Biochemist: The target is the mRNA interferase YafQ: MRLAISKEYKRDLRKIAPEILSSAEFAEVLHCLHGEKPLPAQYRDHALTGNWQGFRDCHIKNDLVLIYKIEAEQLILVRLGSHSELFG

The starting nanobody, numbered sequentially along its chain, is: QVQLVESGGGLVQAGGSLRLSCAASGFTVSDYSMGWYRQAPGKQRELVAAITDDGSTNYGDSVKGRFTISRGNAKNTVYLQMNSLSVEDTAVYYCARVFDYYDDGRVRYKAAYWGQGTQVTVSS

The predicted pose of the binder on its target:
């Protein structure tokens, strides 16, 4: 599966502590999504509705949400941040 | 709550002009990429124009040179100036927030936060 990131995701990454980016949780989420493997239940992966129809989110850590989309064998990482930052 | 509201559509004669407005609430338009899409009867929704947070613009081939996307940051509004309209431009026009990404060296867009749409009808 091809991996792409949005310009906003790239901007979001700059606000995230390096130890979070290198964490086992972050690596596991990306591995599962990129490899088309089911995410473990702890990450609460689910489809979004309303304004985000067609996108999904998962929770890498408490109050760290990844919004993503899979389309035509491409994984697009869209946003990364706190729930209030992304939905508030 | 993020909301986009389009206005400015209507009936116009071929060769005429219209200016569409997309008023945004719940976010600052200058911080994000924004786009206009259109859907003619029986056709798929297609990108018309996009403007990125840094002000770069992209246009669909059929509207390039005739349409101009811009934003009024003081009014938190995105505009689509449509000149030299033809019957082929008849469609419902939608505003959306877009997420630009690179794929194979090209900029691509995925849209979220759709407005309700505004009808543009061009008569001969």
């Amino acid at each position: 599966m091809r991996l792409a990131i949005s310009k906003e995701y790239k901007r979001d990454l700059r606000k995230i502590a390096p130890e979070i980016l290198s964490s086992a949780e972050f690596a596991e989420v990306l591995h599962c999504l990129h490899g088309e493997k089911p995410l473990p239940a702890q990450y609460r992966d689910h489809a979004l509705t309303g304004n985000w129809q067609g996108f999904r989110d998962c929770h890498i850590k408490n109050d760290l949400v990844l919004i993503y989309k899979i389309e035509a064998e491409q994984l697009i990482l869209v946003r990364l941040g706190s729930h209030s930052e992304l939905f508030g | 709550q993020v909301q986009l509201v389009e206005s400015g559509g209507g009936l116009v004669q071929a060769g005429g002009s219209l200016r569409l407005s997309c008023a945004a609430s719940g976010f600052t338009v200058s911080d994000y990429s924004m786009g206009w899409y259109r859907q003619a009867p029986g056709k798929q929704r297609e990108l018309v124009a996009a403007i990125t947070d840094d002000g770069s613009t992209n246009y669909g081939d059929s509207v390039k040179g005739r349409f101009t996307i811009s934003r009024g940051n003081a009014k938190n509004t995105v505009y689509l100036q449509m000149n030299s309209l033809s019957v082929e431009d008849t469609a419902v026009y939608y505003c959306a927030r877009v997420f630009d990404y690179y794929d194979d060296g090209r900029v691509r867009y995925k849209a979220a936060y759709w407005g309700q749409g505004t009808q543009v009808t061009v008569s001969s």

Structural biologist: Every complex we discuss is modelled, and every outcome is predicted from those models rather than measured.

Biochemist: The first step edits the binder's CDR3, Tyr101 to Phe and Lys110 to Gly. What happens?

Structural biologist: Tyr101 rests against target Ala4 and Ile76, while Lys110 lies along target Phe55, Lys69 and Ile76 and forms a salt bridge with Glu71. The variant ranks far lower than the start and cannot be placed reliably. Glycine removes a whole contacting side chain, a plausible cost, though neither edit is isolated.

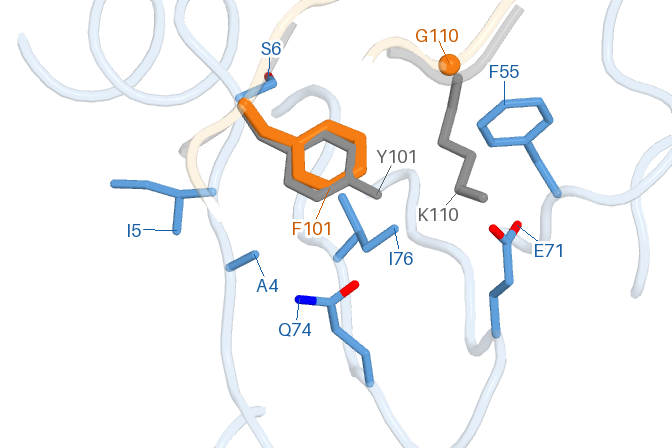
Tyr101 to Phe and Lys110 to Gly, with old side chains gray, new ones orange, and target residues including Ala4, Phe55 and Ile76 blue. Only one of the repeated predictions is pictured each time, with dashes for its possible hydrogen bonds; a bond that most other predictions lack is treated as absent in the text.

Biochemist: What about Asp100 to Gln and Asp103 to Gln in the same loop?

Structural biologist: Asp100 touches target Lys7, and their backbones hydrogen-bond. Asp103 pairs with target Arg2 and hydrogen-bonds to Gln74. This is a far poorer predicted binder, with no dependable arrangement. Removing negative charge beside positive target residues may be responsible.

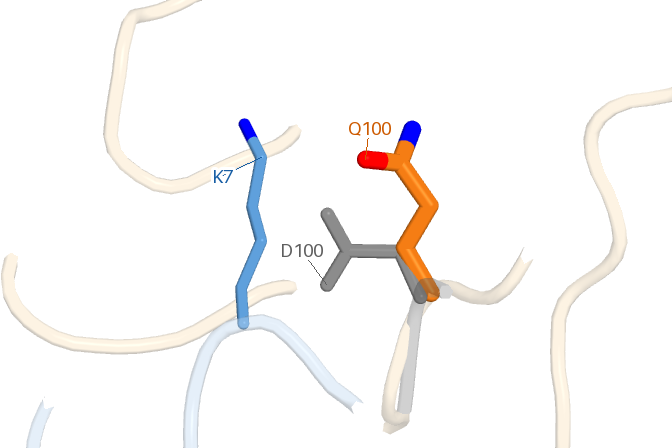
Asp100 to Gln beside target Lys7.

Biochemist: And Ser33 to Ala in CDR1, with Tyr102 to Met in CDR3?

Structural biologist: Ser33 has no consistent partner, and Tyr102 only grazes target Ala4. The pair ranks higher and becomes the incumbent, the design that further edits build on. Ala33 now brushes target Glu8, and Met102 brushes Ala4 and Ile5. Such faint contacts don't explain the gain.

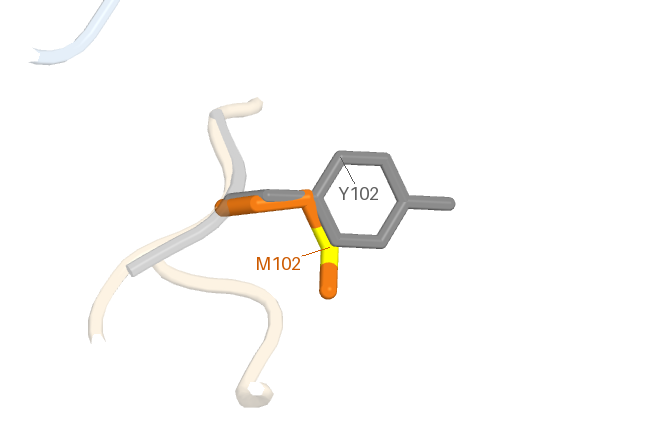
Tyr102 to Met, with no target residue near enough to draw.

Biochemist: How do Asp100 to Ser and Ala112 to Leu fare?

Structural biologist: Asp100 sits against target Lys7, and Ala112, also in CDR3, nestles against target Trp52 and Phe55. The design ranks far lower, and its placement is uncertain. Leucine may be too bulky beside those rings, although this step alone can't separate the edits.

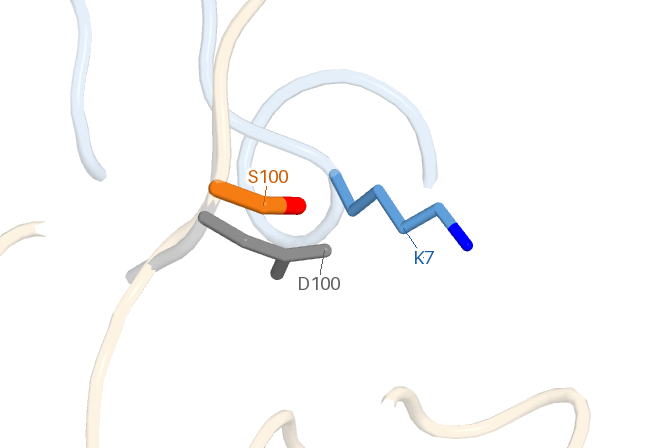
Asp100 to Ser next to target Lys7.

Biochemist: Suppose Asp100 to Ser comes with Lys110 to Thr instead.

Structural biologist: Asp100 again starts against target Lys7, and Lys110 spans target Phe55, Lys69, Ile76 and Glu71. This is a better predicted binder, and both edits carry forward. Ser100 keeps only the backbone bond. Thr110 touches Phe55 and hydrogen-bonds to Lys69, giving up the salt bridge, while binder Tyr32 and Arg97 lose target Glu8. A short, neutral hydroxyl side chain may suit Lys69 better than another positive charge. With serine tolerated here, Leu112 looks the likelier problem in the previous step.

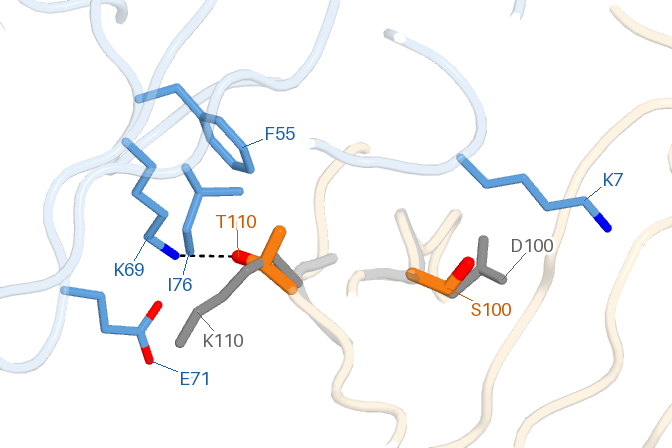
Lys110 to Thr and Asp100 to Ser, with target Lys7, Phe55, Lys69 and Glu71.

Biochemist: What follows from Thr110 to Leu and Ala112 to Pro?

Structural biologist: Thr110 meets target Phe55 and Lys69, and Ala112 meets Trp52 and Phe55. The result ranks far below the incumbent. Leu110 adds target Ile76 but cannot hydrogen-bond to Lys69, and Pro112 still touches both rings. Binder Ser100 gains a backbone bond to target Glu8, while binder Tyr113 loses its own to target Asn51. Lost hydrogen bonds, or proline's constraint on the backbone, may outweigh the added packing.

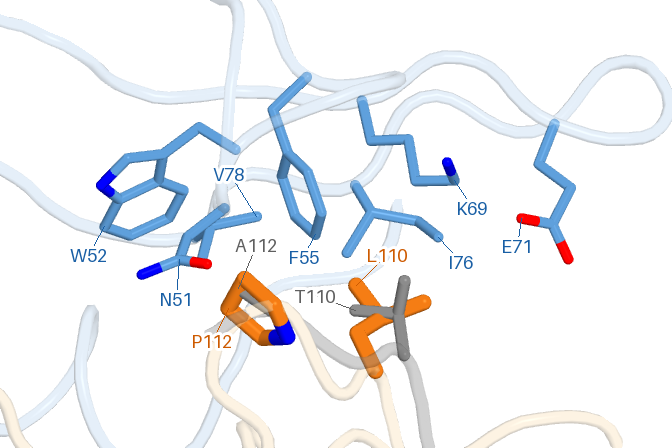
Thr110 to Leu and Ala112 to Pro near target Asn51, Trp52, Phe55 and Lys69.

Biochemist: And Ala112 to Tyr with Tyr113 to Leu?

Structural biologist: Ala112 lies against target Trp52 and Phe55. Tyr113 touches and hydrogen-bonds to both target Asn51 and Trp52. This is a much poorer predicted binder. Tyr112 retains both rings, and binder Phe99 gains Phe55, but Leu113 holds only Asn51. Crowding at 112 or the lost Trp52 contacts at 113 could account for it.

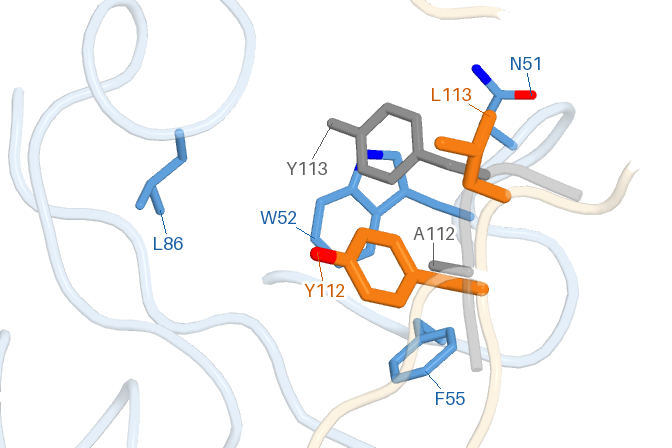
Ala112 to Tyr and Tyr113 to Leu among target Asn51, Trp52, Phe55 and Leu86.

Biochemist: At the base of CDR3, what do Arg97 to Asp and Val98 to His do?

Structural biologist: Arg97 is close to the like-charged target Arg79, and Val98 skims target Glu8. The variant ranks far lower, without a trustworthy placement. Reversing the charge should ease repulsion from Arg79, but aspartate may repel Glu8 instead, or histidine may disturb the loop.

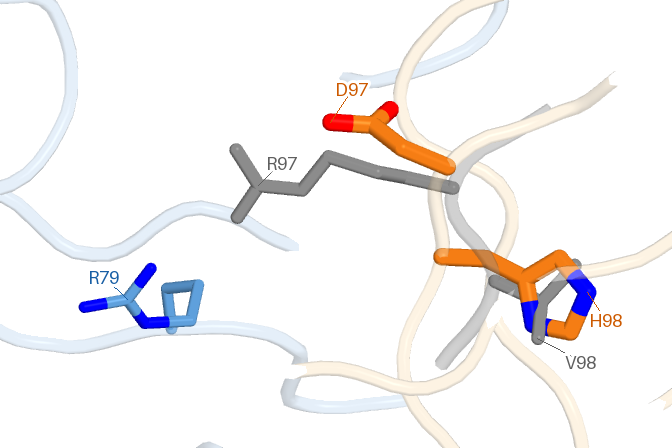
Arg97 to Asp and Val98 to His, overlaid on the earlier design's pose, near target Arg79.

Biochemist: How about Asp53 to Ile in CDR2, together with Tyr113 to Leu?

Structural biologist: Asp53 forms salt bridges with target Lys7 and Arg11, and Tyr113 engages target Asn51 and Trp52. The predicted binder is far poorer. Ile53 trades the bridges for contact with target Glu8. Leu113 still touches Asn51 but loses the backbone bond and Trp52. Either loss could matter.

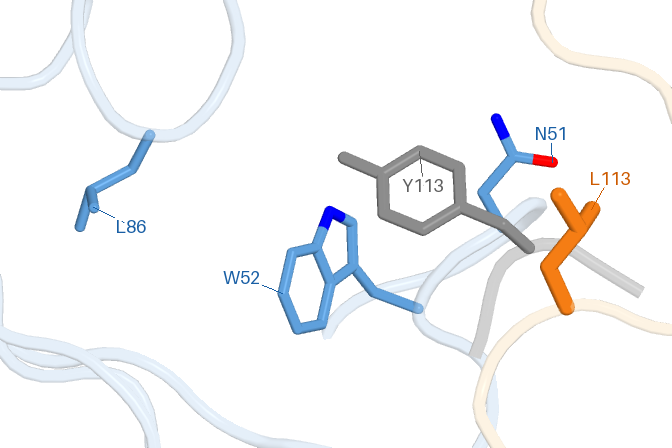
Tyr113 to Leu beside target Asn51, Trp52 and Leu86.

Biochemist: What comes of Ser100 to Tyr and Thr110 to Gln?

Structural biologist: Ser100 has its backbone bond to target Lys7, and Thr110 contacts target Phe55 and Lys69. The design ranks much lower. Yet Tyr100 adds packing and a hydrogen bond with Lys7, Gln110 additionally reaches target Glu71 and Ile76, and other contacts appear elsewhere. The contacts don't explain this result, so a busier interface is no guarantee of a higher rank.

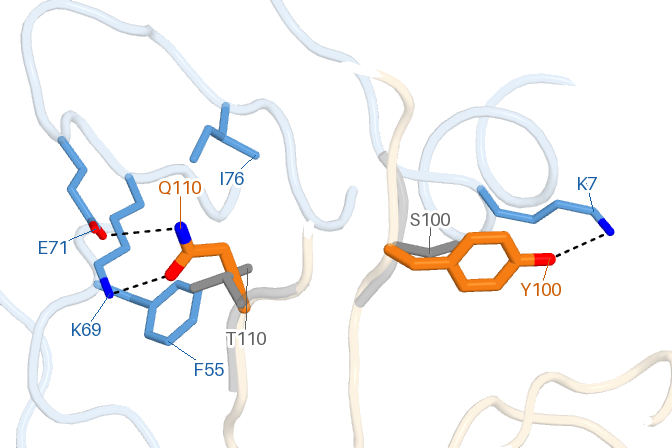
Thr110 to Gln and Ser100 to Tyr, with target Lys7, Lys69, Glu71 and Ile76.

Biochemist: And Ser100 to Asp with Asp104 to Ser, both in CDR3?

Structural biologist: Ser100 offers just that backbone bond, and Asp104 has no lasting target contact. This ranks higher and becomes the incumbent. Restored Asp100 leans on target Lys7 again, and binder Arg97 regains its salt bridge with target Glu8. Ser104 remains unengaged. The negative charge may be more useful near Lys7, but neither edit can take sole credit.

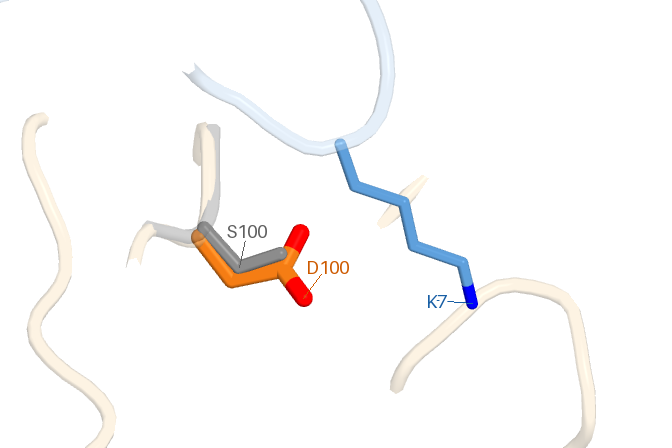
Ser100 to Asp alongside target Lys7.

Biochemist: What if the edits are Thr110 to Tyr and Ala112 to Tyr?

Structural biologist: Both old residues touch target Phe55, with Thr110 also bonding to Lys69 and Ala112 meeting Trp52. The variant is a far poorer predicted binder, and no convincing complex emerges. Two large rings probably overfill space that suits small side chains.

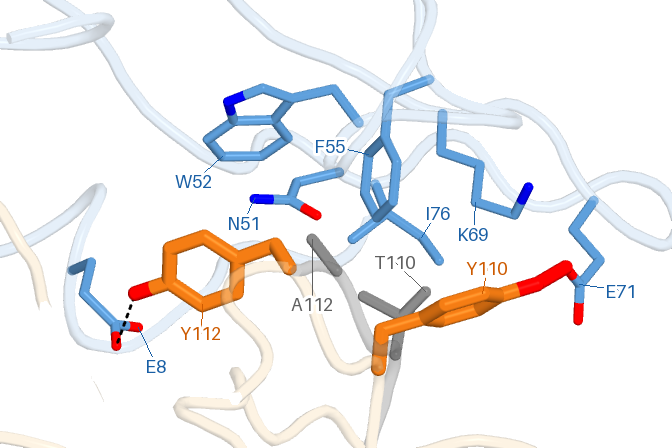
Thr110 to Tyr and Ala112 to Tyr near target Trp52, Phe55 and Lys69.

Biochemist: How does Asp31 to Glu in CDR1 do alongside Tyr101 to Arg?

Structural biologist: Asp31 only grazes target Arg11, while Tyr101 covers target Ala4 and Ile76. The pair ranks far lower. Glu31 finds no stable partner. Arg101 keeps Ile76 and hydrogen-bonds to target Gln74 but leaves Ala4, and binder Met102 gains contacts along target Ile5, Ser6 and Lys7. A charged side chain may suit this nonpolar patch less than a ring does.

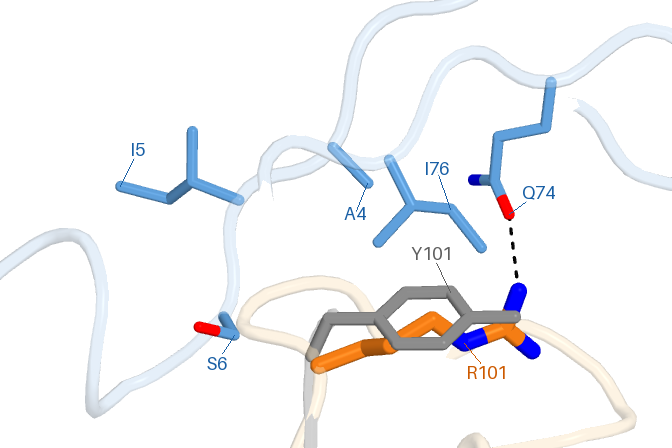
Tyr101 to Arg beside target Ala4, Gln74 and Ile76.

Biochemist: And Thr110 to Leu with Ala112 to Gly?

Structural biologist: Thr110 starts against target Phe55 and Lys69, and Ala112 against Trp52 and Phe55. This is a poorer predicted binder. Leu110 again gains target Ile76 at the cost of the Lys69 hydrogen bond, and Gly112 merely brushes target Asn51. Binder Tyr113 swaps its bonds to Asn51 and Trp52 for ones to target Arg79 and Leu86. Alanine's methyl group may help seat this stretch.

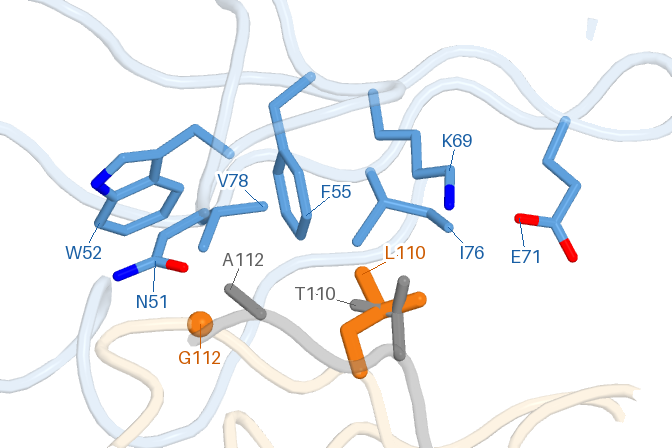
Thr110 to Leu and Ala112 to Gly, with target Asn51, Trp52, Phe55 and Ile76.

Biochemist: What about Tyr101 to Phe and Ser104 to Asp?

Structural biologist: Tyr101 lies on target Ala4 and Ile76, and Ser104 has no regular partner. The design ranks lower. Phe101 retains only Ile76, and Asp104 stays unengaged. The hydroxyl may help position the ring, or the returning charge at 104 may be unfavorable.

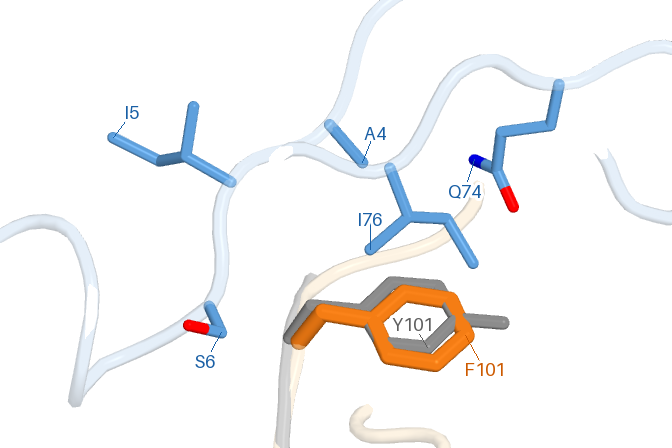
Tyr101 to Phe near target Ala4, Gln74 and Ile76.

Biochemist: How do Phe99 to Gly and Thr110 to Val compare with the incumbent?

Structural biologist: Phe99, in CDR3, sits among target Glu8, Trp52, Val78 and Arg79, while Thr110 meets Phe55 and Lys69. The variant ranks far lower and has no reliable pose. Glycine probably leaves a cavity, and valine, though shaped like threonine, lacks its hydroxyl.

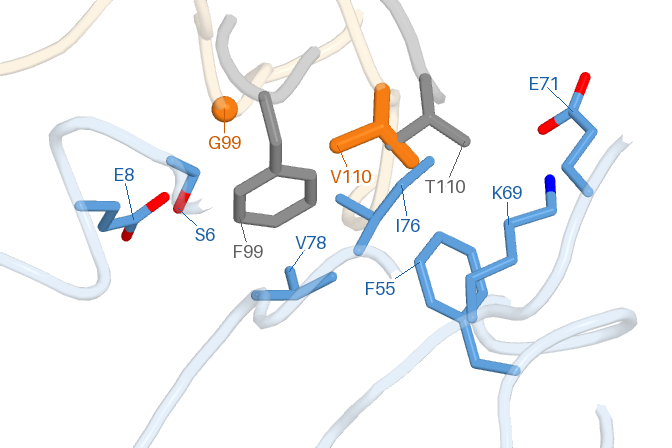
Phe99 to Gly and Thr110 to Val, with target Glu8, Phe55, Lys69 and Val78.

Biochemist: And Phe99 to Leu with Ala112 to Pro?

Structural biologist: Phe99 occupies that same site, sharing target Trp52 with Ala112, which also touches target Phe55. The predicted binder is much poorer, with its position unresolved. Leucine may not replace a flat ring, but proline also appears in an earlier low-ranking variant, so the cause is ambiguous.

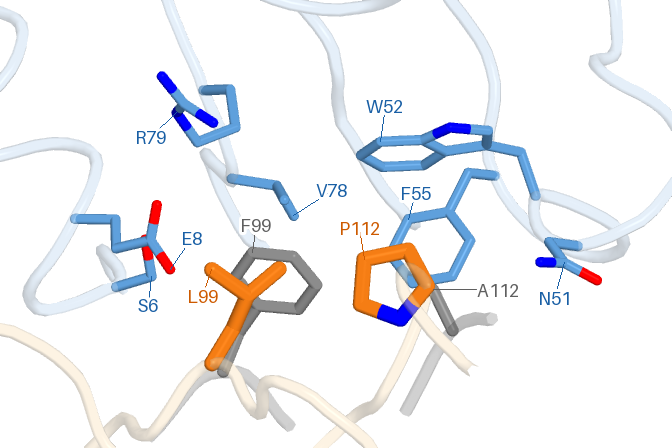
Phe99 to Leu and Ala112 to Pro among target Trp52, Phe55, Val78 and Arg79.

Biochemist: What happens with Tyr32 to Phe in CDR1 and Phe99 to Met?

Structural biologist: Both old residues touch target Glu8, and Phe99 also reaches Trp52, Val78 and Arg79. This ranks far lower. Phe32 keeps Glu8, Met99 keeps all but Arg79, and binder Ala112 loses target Phe55. A flexible chain may support this cluster less well than a ring, though the hydroxyl lost at 32 could contribute.

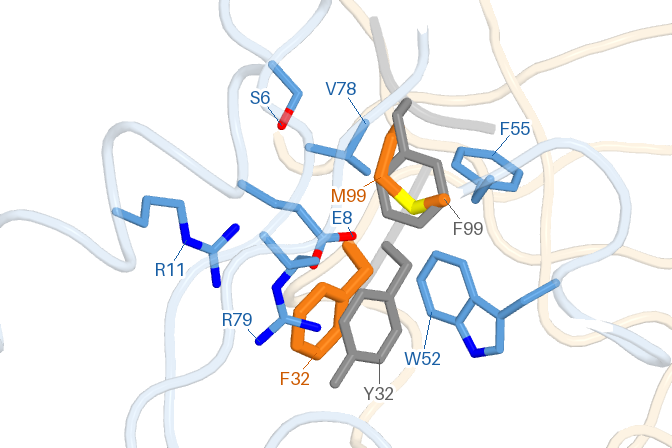
Phe99 to Met and Tyr32 to Phe near target Glu8, Trp52, Val78 and Arg79.

Biochemist: Which design stands highest overall?

Structural biologist: The incumbent, which carries Ser33 to Ala, Tyr102 to Met, Asp104 to Ser and Lys110 to Thr. It is a far better predicted binder than the start, with a confidently modelled interface.

Its sequence is: QVQLVESGGGLVQAGGSLRLSCAASGFTVSDYAMGWYRQAPGKQRELVAAITDDGSTNYGDSVKGRFTISRGNAKNTVYLQMNSLSVEDTAVYYCARVFDYMDSGRVRYTAAYWGQGTQVTVSS

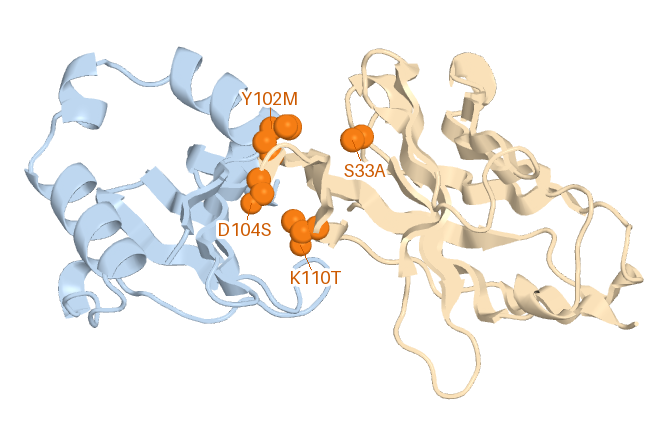
The whole final complex, with the target pale blue, the binder pale orange and side chains that differ from the start as orange spheres.

Biochemist: So what does this target want from a binder?

Structural biologist: The predictions favor an interface carried mostly by CDR3, with aromatic side chains at three sites: Phe99 among target Trp52, Val78 and Arg79, Tyr101 over target Ala4 and Ile76, and Tyr113 against target Asn51 and Trp52. Beside target Phe55 they favor small residues, with Thr110 offering a hydroxyl to target Lys69 and Ala112 a methyl to the rings.

They also favor complementary charges. Binder Asp53, Asp54 and Asp100 gather around target Lys7, with Asp53 also reaching target Arg11. Binder Asp103 pairs with target Arg2, and binder Arg97 with target Glu8.

Because the edits come in pairs, these preferences are inferences. They argue against removing the aromatic rings, stripping the salt-bridging aspartates or reversing the charge at 97. They also argue against swapping Thr110 for something bulkier or nonpolar, and against glycine, proline or a large side chain at 112.